# Minibinder variants against the Miro domain of Schizosaccharomyces pombe mitochondrial Rho GTPase 1

Target sequence: MKEVRVVICGDQGVGKSSLISALIQEDNVTSIPKVFPIISIPSNPDSNDDVSLVLVDTQSDSNEREYLAAEIKKANVICLVYSDNYSYERVSIFWLPYFRSLGVNVPIVLCENKSEDLDNYQGLHTIEHEMIPLINEFKEIEACILCSALEKINVNELFYMCRACVIY

Starting binder: MSELEELLEEAIEAMKELSEVVEKKGGRIQIFPPPKDEEEKEEFMKGHIRKFFGIRKKNAEEALKVFKEILAKLSGKDLEEQIEILEEIIEELK

The predicted pose of the binder on its target:
Amino acid sequence: MKEVRVVICGDQGVGKSSLISALIQEDNVTSIPKVFPIISIPSNPDSNDDVSLVLVDTQSDSNEREYLAAEIKKANVICLVYSDNYSYERVSIFWLPYFRSLGVNVPIVLCENKSEDLDNYQGLHTIEHEMIPLINEFKEIEACILCSALEKINVNELFYMCRACVIY
Amino acid sequence: MSELEELLEEAIEAMKELSEVVEKKGGRIQIFPPPKDEEEKEEFMKGHIRKFFGIRKKNAEEALKVFKEILAKLSGKDLEEQIEILEEIIEELK
Repeated sequence: MKEVRVVICGDQGVGKSSLISALIQEDNVTSIPKVFPIISIPSNPDSNDDVSLVLVDTQSDSNEREYLAAEIKKANVICLVYSDNYSYERVSIFWLPYFRSLGVNVPIVLCENKSEDLDNYQGLHTIEHEMIPLINEFKEIEACILCSALEKINVNELFYMCRACVIY
Repeated sequence: MSELEELLEEAIEAMKELSEVVEKKGGRIQIFPPPKDEEEKEEFMKGHIRKFFGIRKKNAEEALKVFKEILAKLSGKDLEEQIEILEEIIEELK
């Protein structure tokens, strides 16, 4: 395997492009594109594996459904992002059934973005009572993590976990 | 190097080692960036070492247990106390 293709999915407004911006752009960024082009991040030269990371940003609106489906079918791993109660419910009601309808069963890393206001006890409660039940319900969900694109919390860790779910 | 700066460096190294050990148990924690001003140094000294967690499914129960232990042992401790406790946790988890 020469690359890990990460397709970043989630409802409009959950912060998909913001997570990519937090990973690759410097501080003081004043604009984030509506959808990033495909980004290739080369392997770390200190690593024993020669596996690059390919990030595929997406739009979830109905006008882009054919493109979205095509990119999901190419994924090695899906980064599924939610950020509020509405987008959380959509994980089980829409996104998981949708991936299955496409015949896709790759690993999913579940990400709650915009978590900067949670303290550590609130974060642990979220993982234990909201995210782990989804992991237990859906075999495709192999990891979960709390992130903030705004404060750059766990952004590197998110994409490391996406890569790790494919390689290890 | 001041006494505070030495203590902060020691805390950062302990957190890096903890992150490696926690990863082997199926968890993920963020390592704090070095504080850049006096306000951030004061907050760091109050012992708020990590912000968020991630968990891999295959060891989720063990990772949760580890996170609960870390929070329980470090709660209400200053940074010097937290460093000492972190070293004990790291040895226990190895």

All structures and changes in binding described here were computed, not measured.

## Round 1: F52Y

Binder F52, on strand 2, lay against target S115, E116, L146 and I153. The predicted affinity conferred by F52Y roughly equaled that of the start, so the swap was not kept. Tyrosine hydrogen-bonded to target D117, N154 and the L118 backbone, but binder F53 lost its backbone pairing with target L146. These changes may have offset each other.

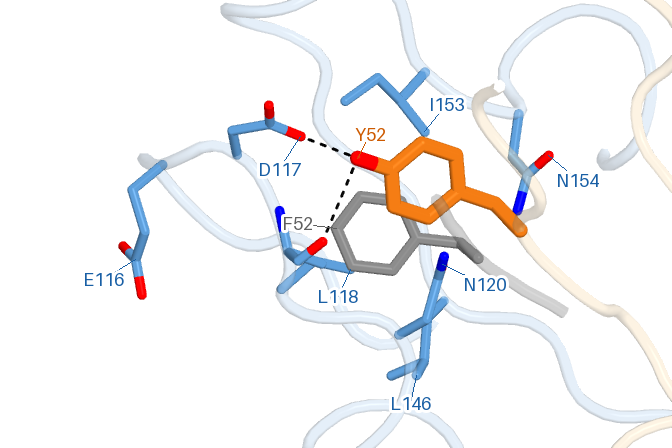
F52Y near target D117, L118, I153 and N154, with the old side chain gray, the new one orange and target residues blue. The close-ups each come from a single predicted structure, whose polar contacts are dashed; some don't hold up in repeat predictions, and the text doesn't count them.

## Round 2: K57R/L71I

Binder K57, in a loop, touched target I135 and E142 and hydrogen-bonded to their backbones. Binder L71, on helix 3, rested on target N120, Y121 and L124. Modeled together, K57R/L71I appeared to enhance binding greatly, and this became the best design so far.

R57 kept the lysine's bonds and added others to the backbone of target F138, K139 and I141. I71 had the same neighbors as leucine, without its backbone bond to target Y121. Arginine's broad guanidinium group can donate to several carbonyls at once, making it the likelier contributor, although neither swap was tested alone.

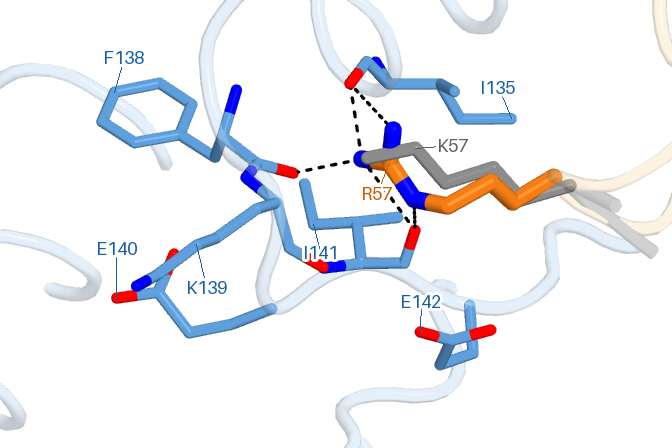
K57R with target I135, F138, K139, I141 and E142.

## Round 3: Q30H/I71V

Binder Q30, on strand 1, grazed target N154 and E157, while binder I71 sat against target N120, Y121 and L124. For the Q30H/I71V variant, predicted affinity declined, and both swaps were dropped. H30 met target I153 and hydrogen-bonded to N154, and V71 kept the isoleucine's partners. The smaller valine may have filled that patch less well, but its effect could not be separated from the histidine's.

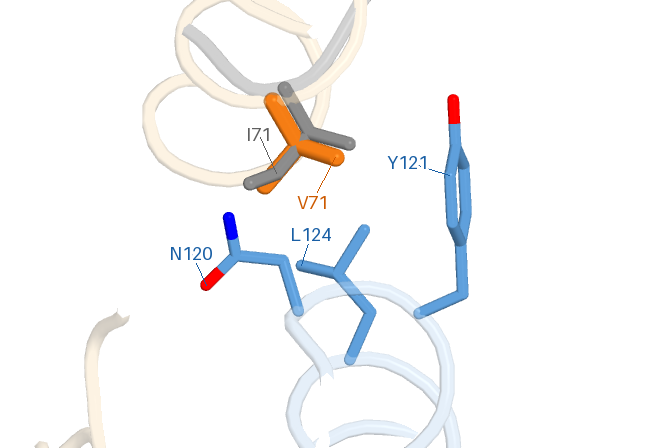
I71V with target N120, Y121 and L124.

## Round 4: R50N

Binder loop residue R50 formed a salt bridge with target E151 and a hydrogen bond to the E116 backbone. With R50N, the design likely ranked below the best design so far as a binder, so arginine stayed. Asparagine lost both interactions and only brushed target N120, presumably lacking the reach and charge suited to this acidic patch.

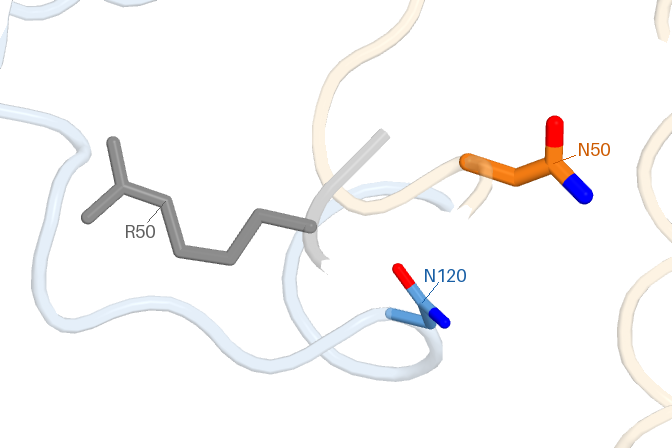
R50N near target N120, with the old binder overlaid on the new pose.

## Round 5: Q30Y/K51H/F52L/G54I

Binder Q30 lightly touched target N154 and E157. On binder strand 2, K51 contacted target N120, F52 lay on target E116 and I153, and G54 skimmed target C144 and I145. The computed affinity conferred by Q30Y/K51H/F52L/G54I trailed that of the best design so far, and the set was discarded.

Y30 reached target Y160 and M161, H51 moved to target I153 and N154, and I54 met target I145. However, L52 had no lasting contact, and binder F53 lost its backbone bond to target L146. A disturbed strand pairing was a plausible cause, though no single swap could be blamed.

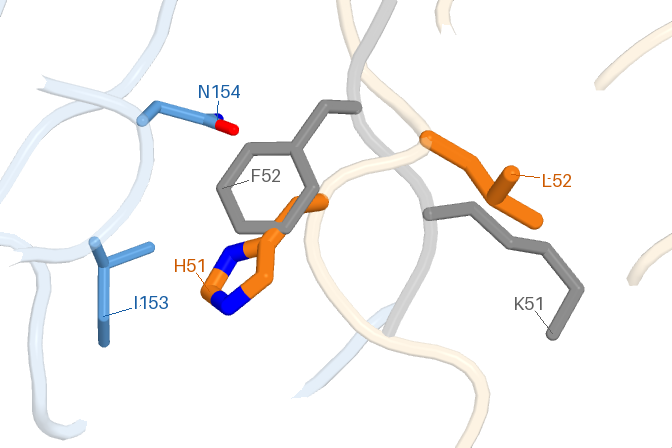
F52L and K51H near target I153 and N154, with the old binder overlaid on the new pose.

## Round 6: F52Y/I55F

Binder F52 touched target E116 and I153. Farther along strand 2, I55 nestled against target I127, I132 and I135 and paired with the C144 backbone. In the model, F52Y/I55F appeared to leave binding about the same, and it was not adopted. Y52 added target S115, while F55 kept the pairing and added packing with target M131 and C144. This hydrophobic patch seemed to accept a ring without rewarding it.

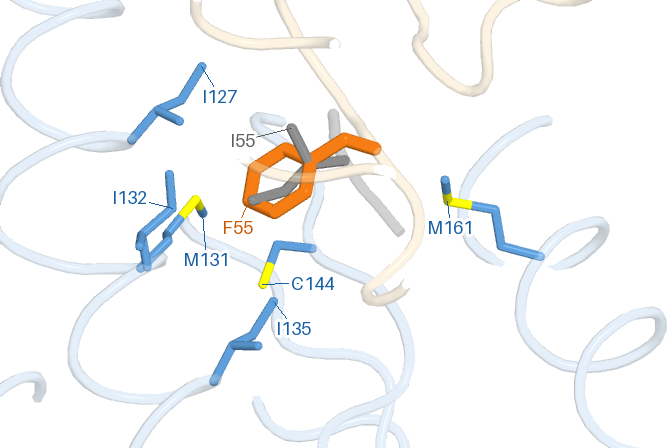
I55F among target I127, M131, I132, I135 and C144.

## Round 7: F52Y/F53W/I55F/A72S

Binder F52 and I55 began with the same partners as in round 6. Binder F53 lay on target G123, L124 and I127 and paired with the L146 backbone, while A72, on binder helix 3, made no persistent contact. For the F52Y/F53W/I55F/A72S variant, predicted affinity held about steady, and the best design so far stood.

W53 retained target I127 and the backbone pairing but left G123 and L124. F55 again reached target M131, Y52 bonded through its backbone to target N154, and S72 stayed unengaged. Extra aromatic bulk apparently offered no net benefit.

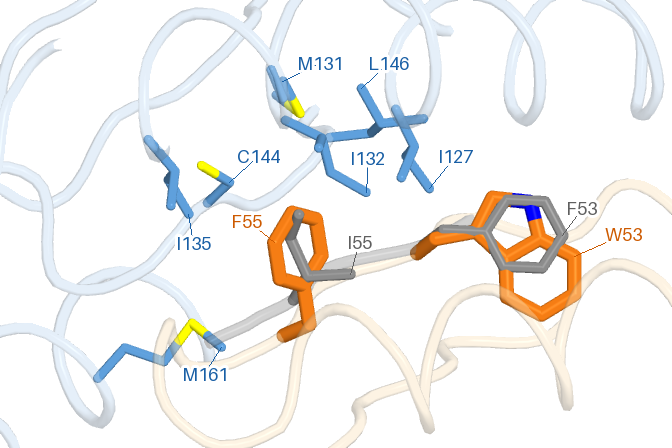
I55F and F53W with target I127, M131, I132, I135, C144 and L146.

## Round 8: Q30L/K51H/I55D/R56L

Binder Q30 grazed target N154 and E157, K51 contacted target N120, I55 occupied the target's hydrophobic patch, and R56 leaned on target M161. With Q30L/K51H/I55D/R56L, the binder was predicted to rank far below the best design so far, and nothing was kept. It could not be placed reliably, so its new contacts were unknown. Burying a charged aspartate among target I127, I132 and I135 would probably be costly, although the other swaps may have contributed.

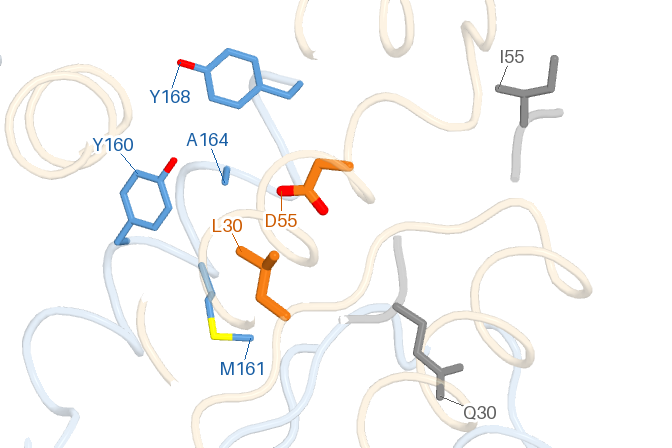
I55D and Q30L with target Y160, M161, A164 and Y168, the old binder overlaid on the new pose.

## Round 9: K51I/F52Y/A72S/S75K

Binder K51 touched target N120 and bonded to it through the backbone, and binder F52 rested on target E116 and I153. Binder A72 had no stable partner, and loop residue S75 just reached target Y121. The predicted affinity conferred by K51I/F52Y/A72S/S75K exceeded that of the best design so far, and all four swaps were carried forward.

Y52 added a hydrogen bond to the target E116 backbone, while contacts at the other three positions hardly changed. Isoleucine's preference for strands may have steadied binder strand 2. Since F52Y had earlier been neutral alone, the contacts did not fully explain the gain.

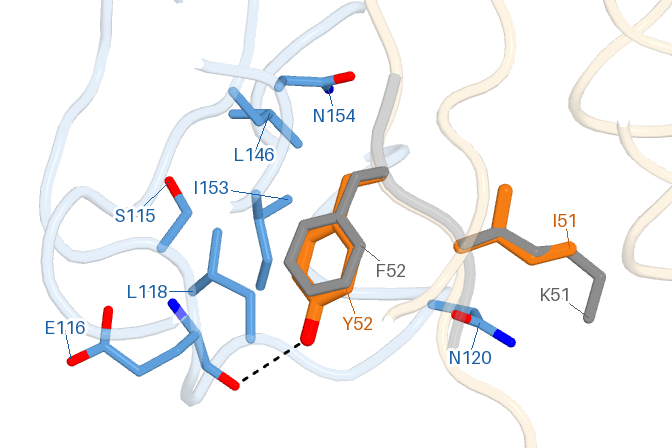
F52Y and K51I with target S115, E116, N120 and I153.

## Round 10: Y52R/I55Q/A60Y/L64K

Binder Y52 contacted target E116 and I153, and binder I55 covered target I127, I132 and I135. On binder helix 3, A60 touched target I132, and L64 touched target I127, E128 and I132. When modeled, Y52R/I55Q/A60Y/L64K appeared to impair binding severely and was rejected. No dependable bound arrangement emerged. Polar side chains at binder positions 55 and 64 plausibly spoiled the hydrophobic face, but none of the swaps was isolated.

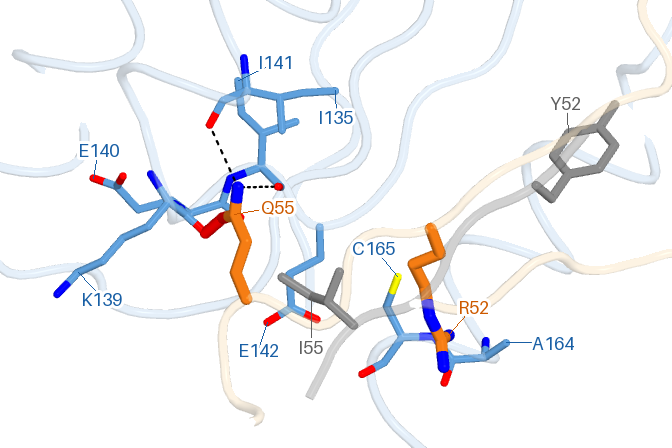
I55Q and Y52R with target I135, K139, E142 and A164, the old binder overlaid on the new pose.

## Round 11: E61L

Binder E61, on helix 3, touched target I132. For the E61L variant, computed affinity was essentially unchanged, so glutamate remained. Leucine met the same residue, while binder F67 lost contact with target L124. Position 61 probably lay too near the edge of the patch for added hydrophobicity to help.

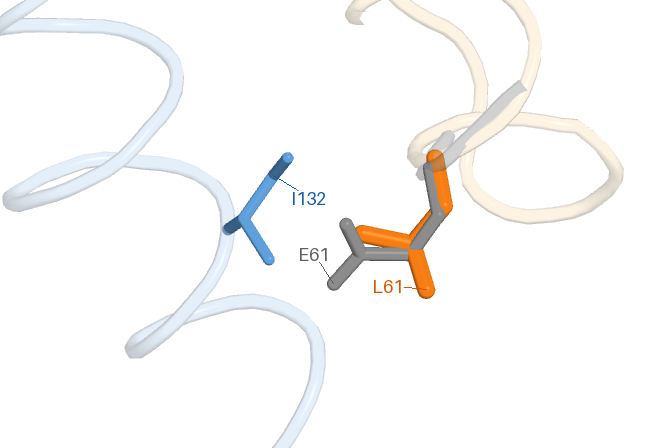
E61L beside target I132.

## Round 12: F53P

Binder F53 lay against target G123, L124, I127 and L146 and paired with the L146 backbone. With F53P, the binder was predicted to rank alongside the best design so far, and phenylalanine was retained. Proline gave up target L124 but kept the other contacts, including the backbone bond. Proline lacks an amide hydrogen and often disrupts strands, so its tolerance suggested that this bond used its carbonyl.

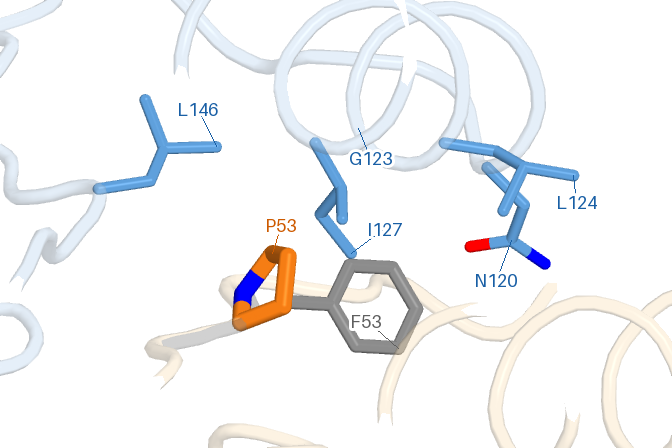
F53P with target G123, L124, I127 and L146.

## Round 13: F32R

Binder F32, in a loop, had no consistent contact with the target. The predicted affinity conferred by F32R slightly exceeded that of the best design so far, and the swap was kept. Arginine formed a salt bridge with target E151 and a hydrogen bond to the E116 backbone. Its charge likely suited this acidic patch, with exposure to water perhaps limiting the gain.

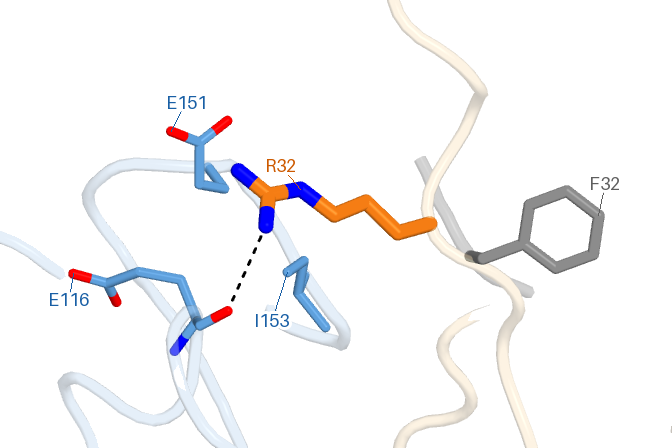
F32R with target E116, E151 and I153.

## Round 14: Y52W/R56N/A60V/I71L

Binder Y52 touched target S115, E116 and I153 and bonded to the E116 backbone. Binder R56 skimmed target E142 and A143, A60 met target I132, and I71 sat on target N120, Y121 and L124. In the model, Y52W/R56N/A60V/I71L appeared to impair binding, so it was set aside.

W52 traded the bond to target E116 for bonds to S115 and N154, N56 remained marginal, and V60 and L71 kept their predecessors' neighbors. Target E157 switched its salt bridge from binder R28 to R32. The larger ring may have shifted this side of the interface, but the contacts singled out no cause.

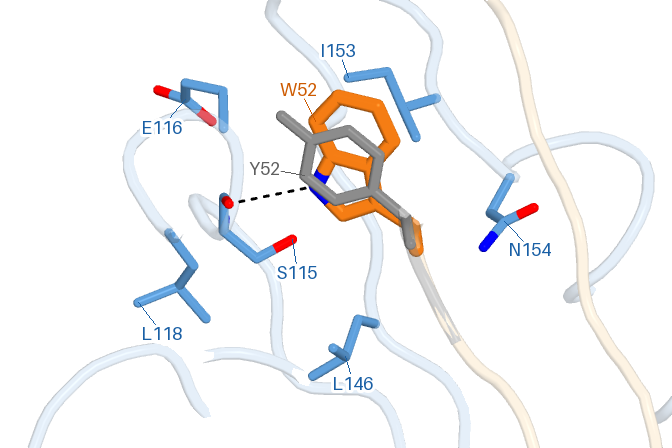
Y52W with target S115, E116, L146, I153 and N154.

## F32R/K51I/F52Y/K57R/L71I/A72S/S75K

The best design overall came from round 13 and included the swaps from rounds 2 and 9. It was predicted to bind far better than the start, with a confidently modeled interface.

Final binder: MSELEELLEEAIEAMKELSEVVEKKGGRIQIRPPPKDEEEKEEFMKGHIRIYFGIRRKNAEEALKVFKEIISKLKGKDLEEQIEILEEIIEELK

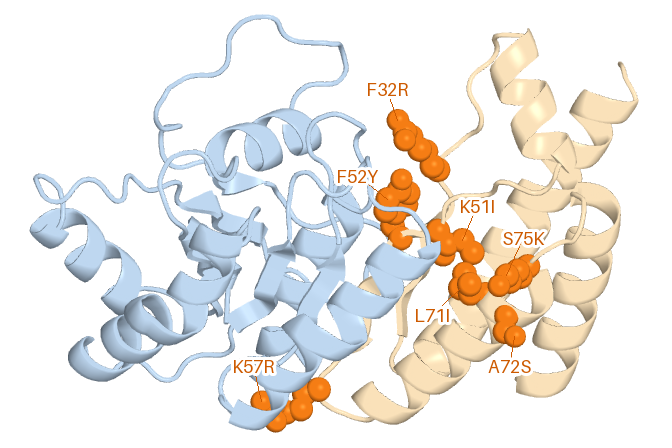
The final complex, with the target pale blue, the binder pale orange and side chains that differ from the start as orange spheres.

## What the target wanted from a binder

The predictions favored a binder strand paired through positions 53 and 55 with the backbone of target L146 and C144. Position 55 suited a hydrophobic side chain, isoleucine or phenylalanine, joining binder A60 and L64 over the target patch of I127, I132 and I135. Position 53 tolerated varied nonpolar residues, while phenylalanine or tyrosine suited position 52.

Around that core, the models favored arginine at binder position 57 for the target backbone from I135 to I141, and at 50 and 32 for target E116 and E151. The best designs had isoleucine at 71 against target N120, Y121 and L124.

The predictions argued against replacing binder R50 with a short, neutral residue, and extra aromatic bulk brought no evident gain. The largest predicted losses came with polar or charged residues on the hydrophobic face, with position 55 involved each time, though always alongside other swaps.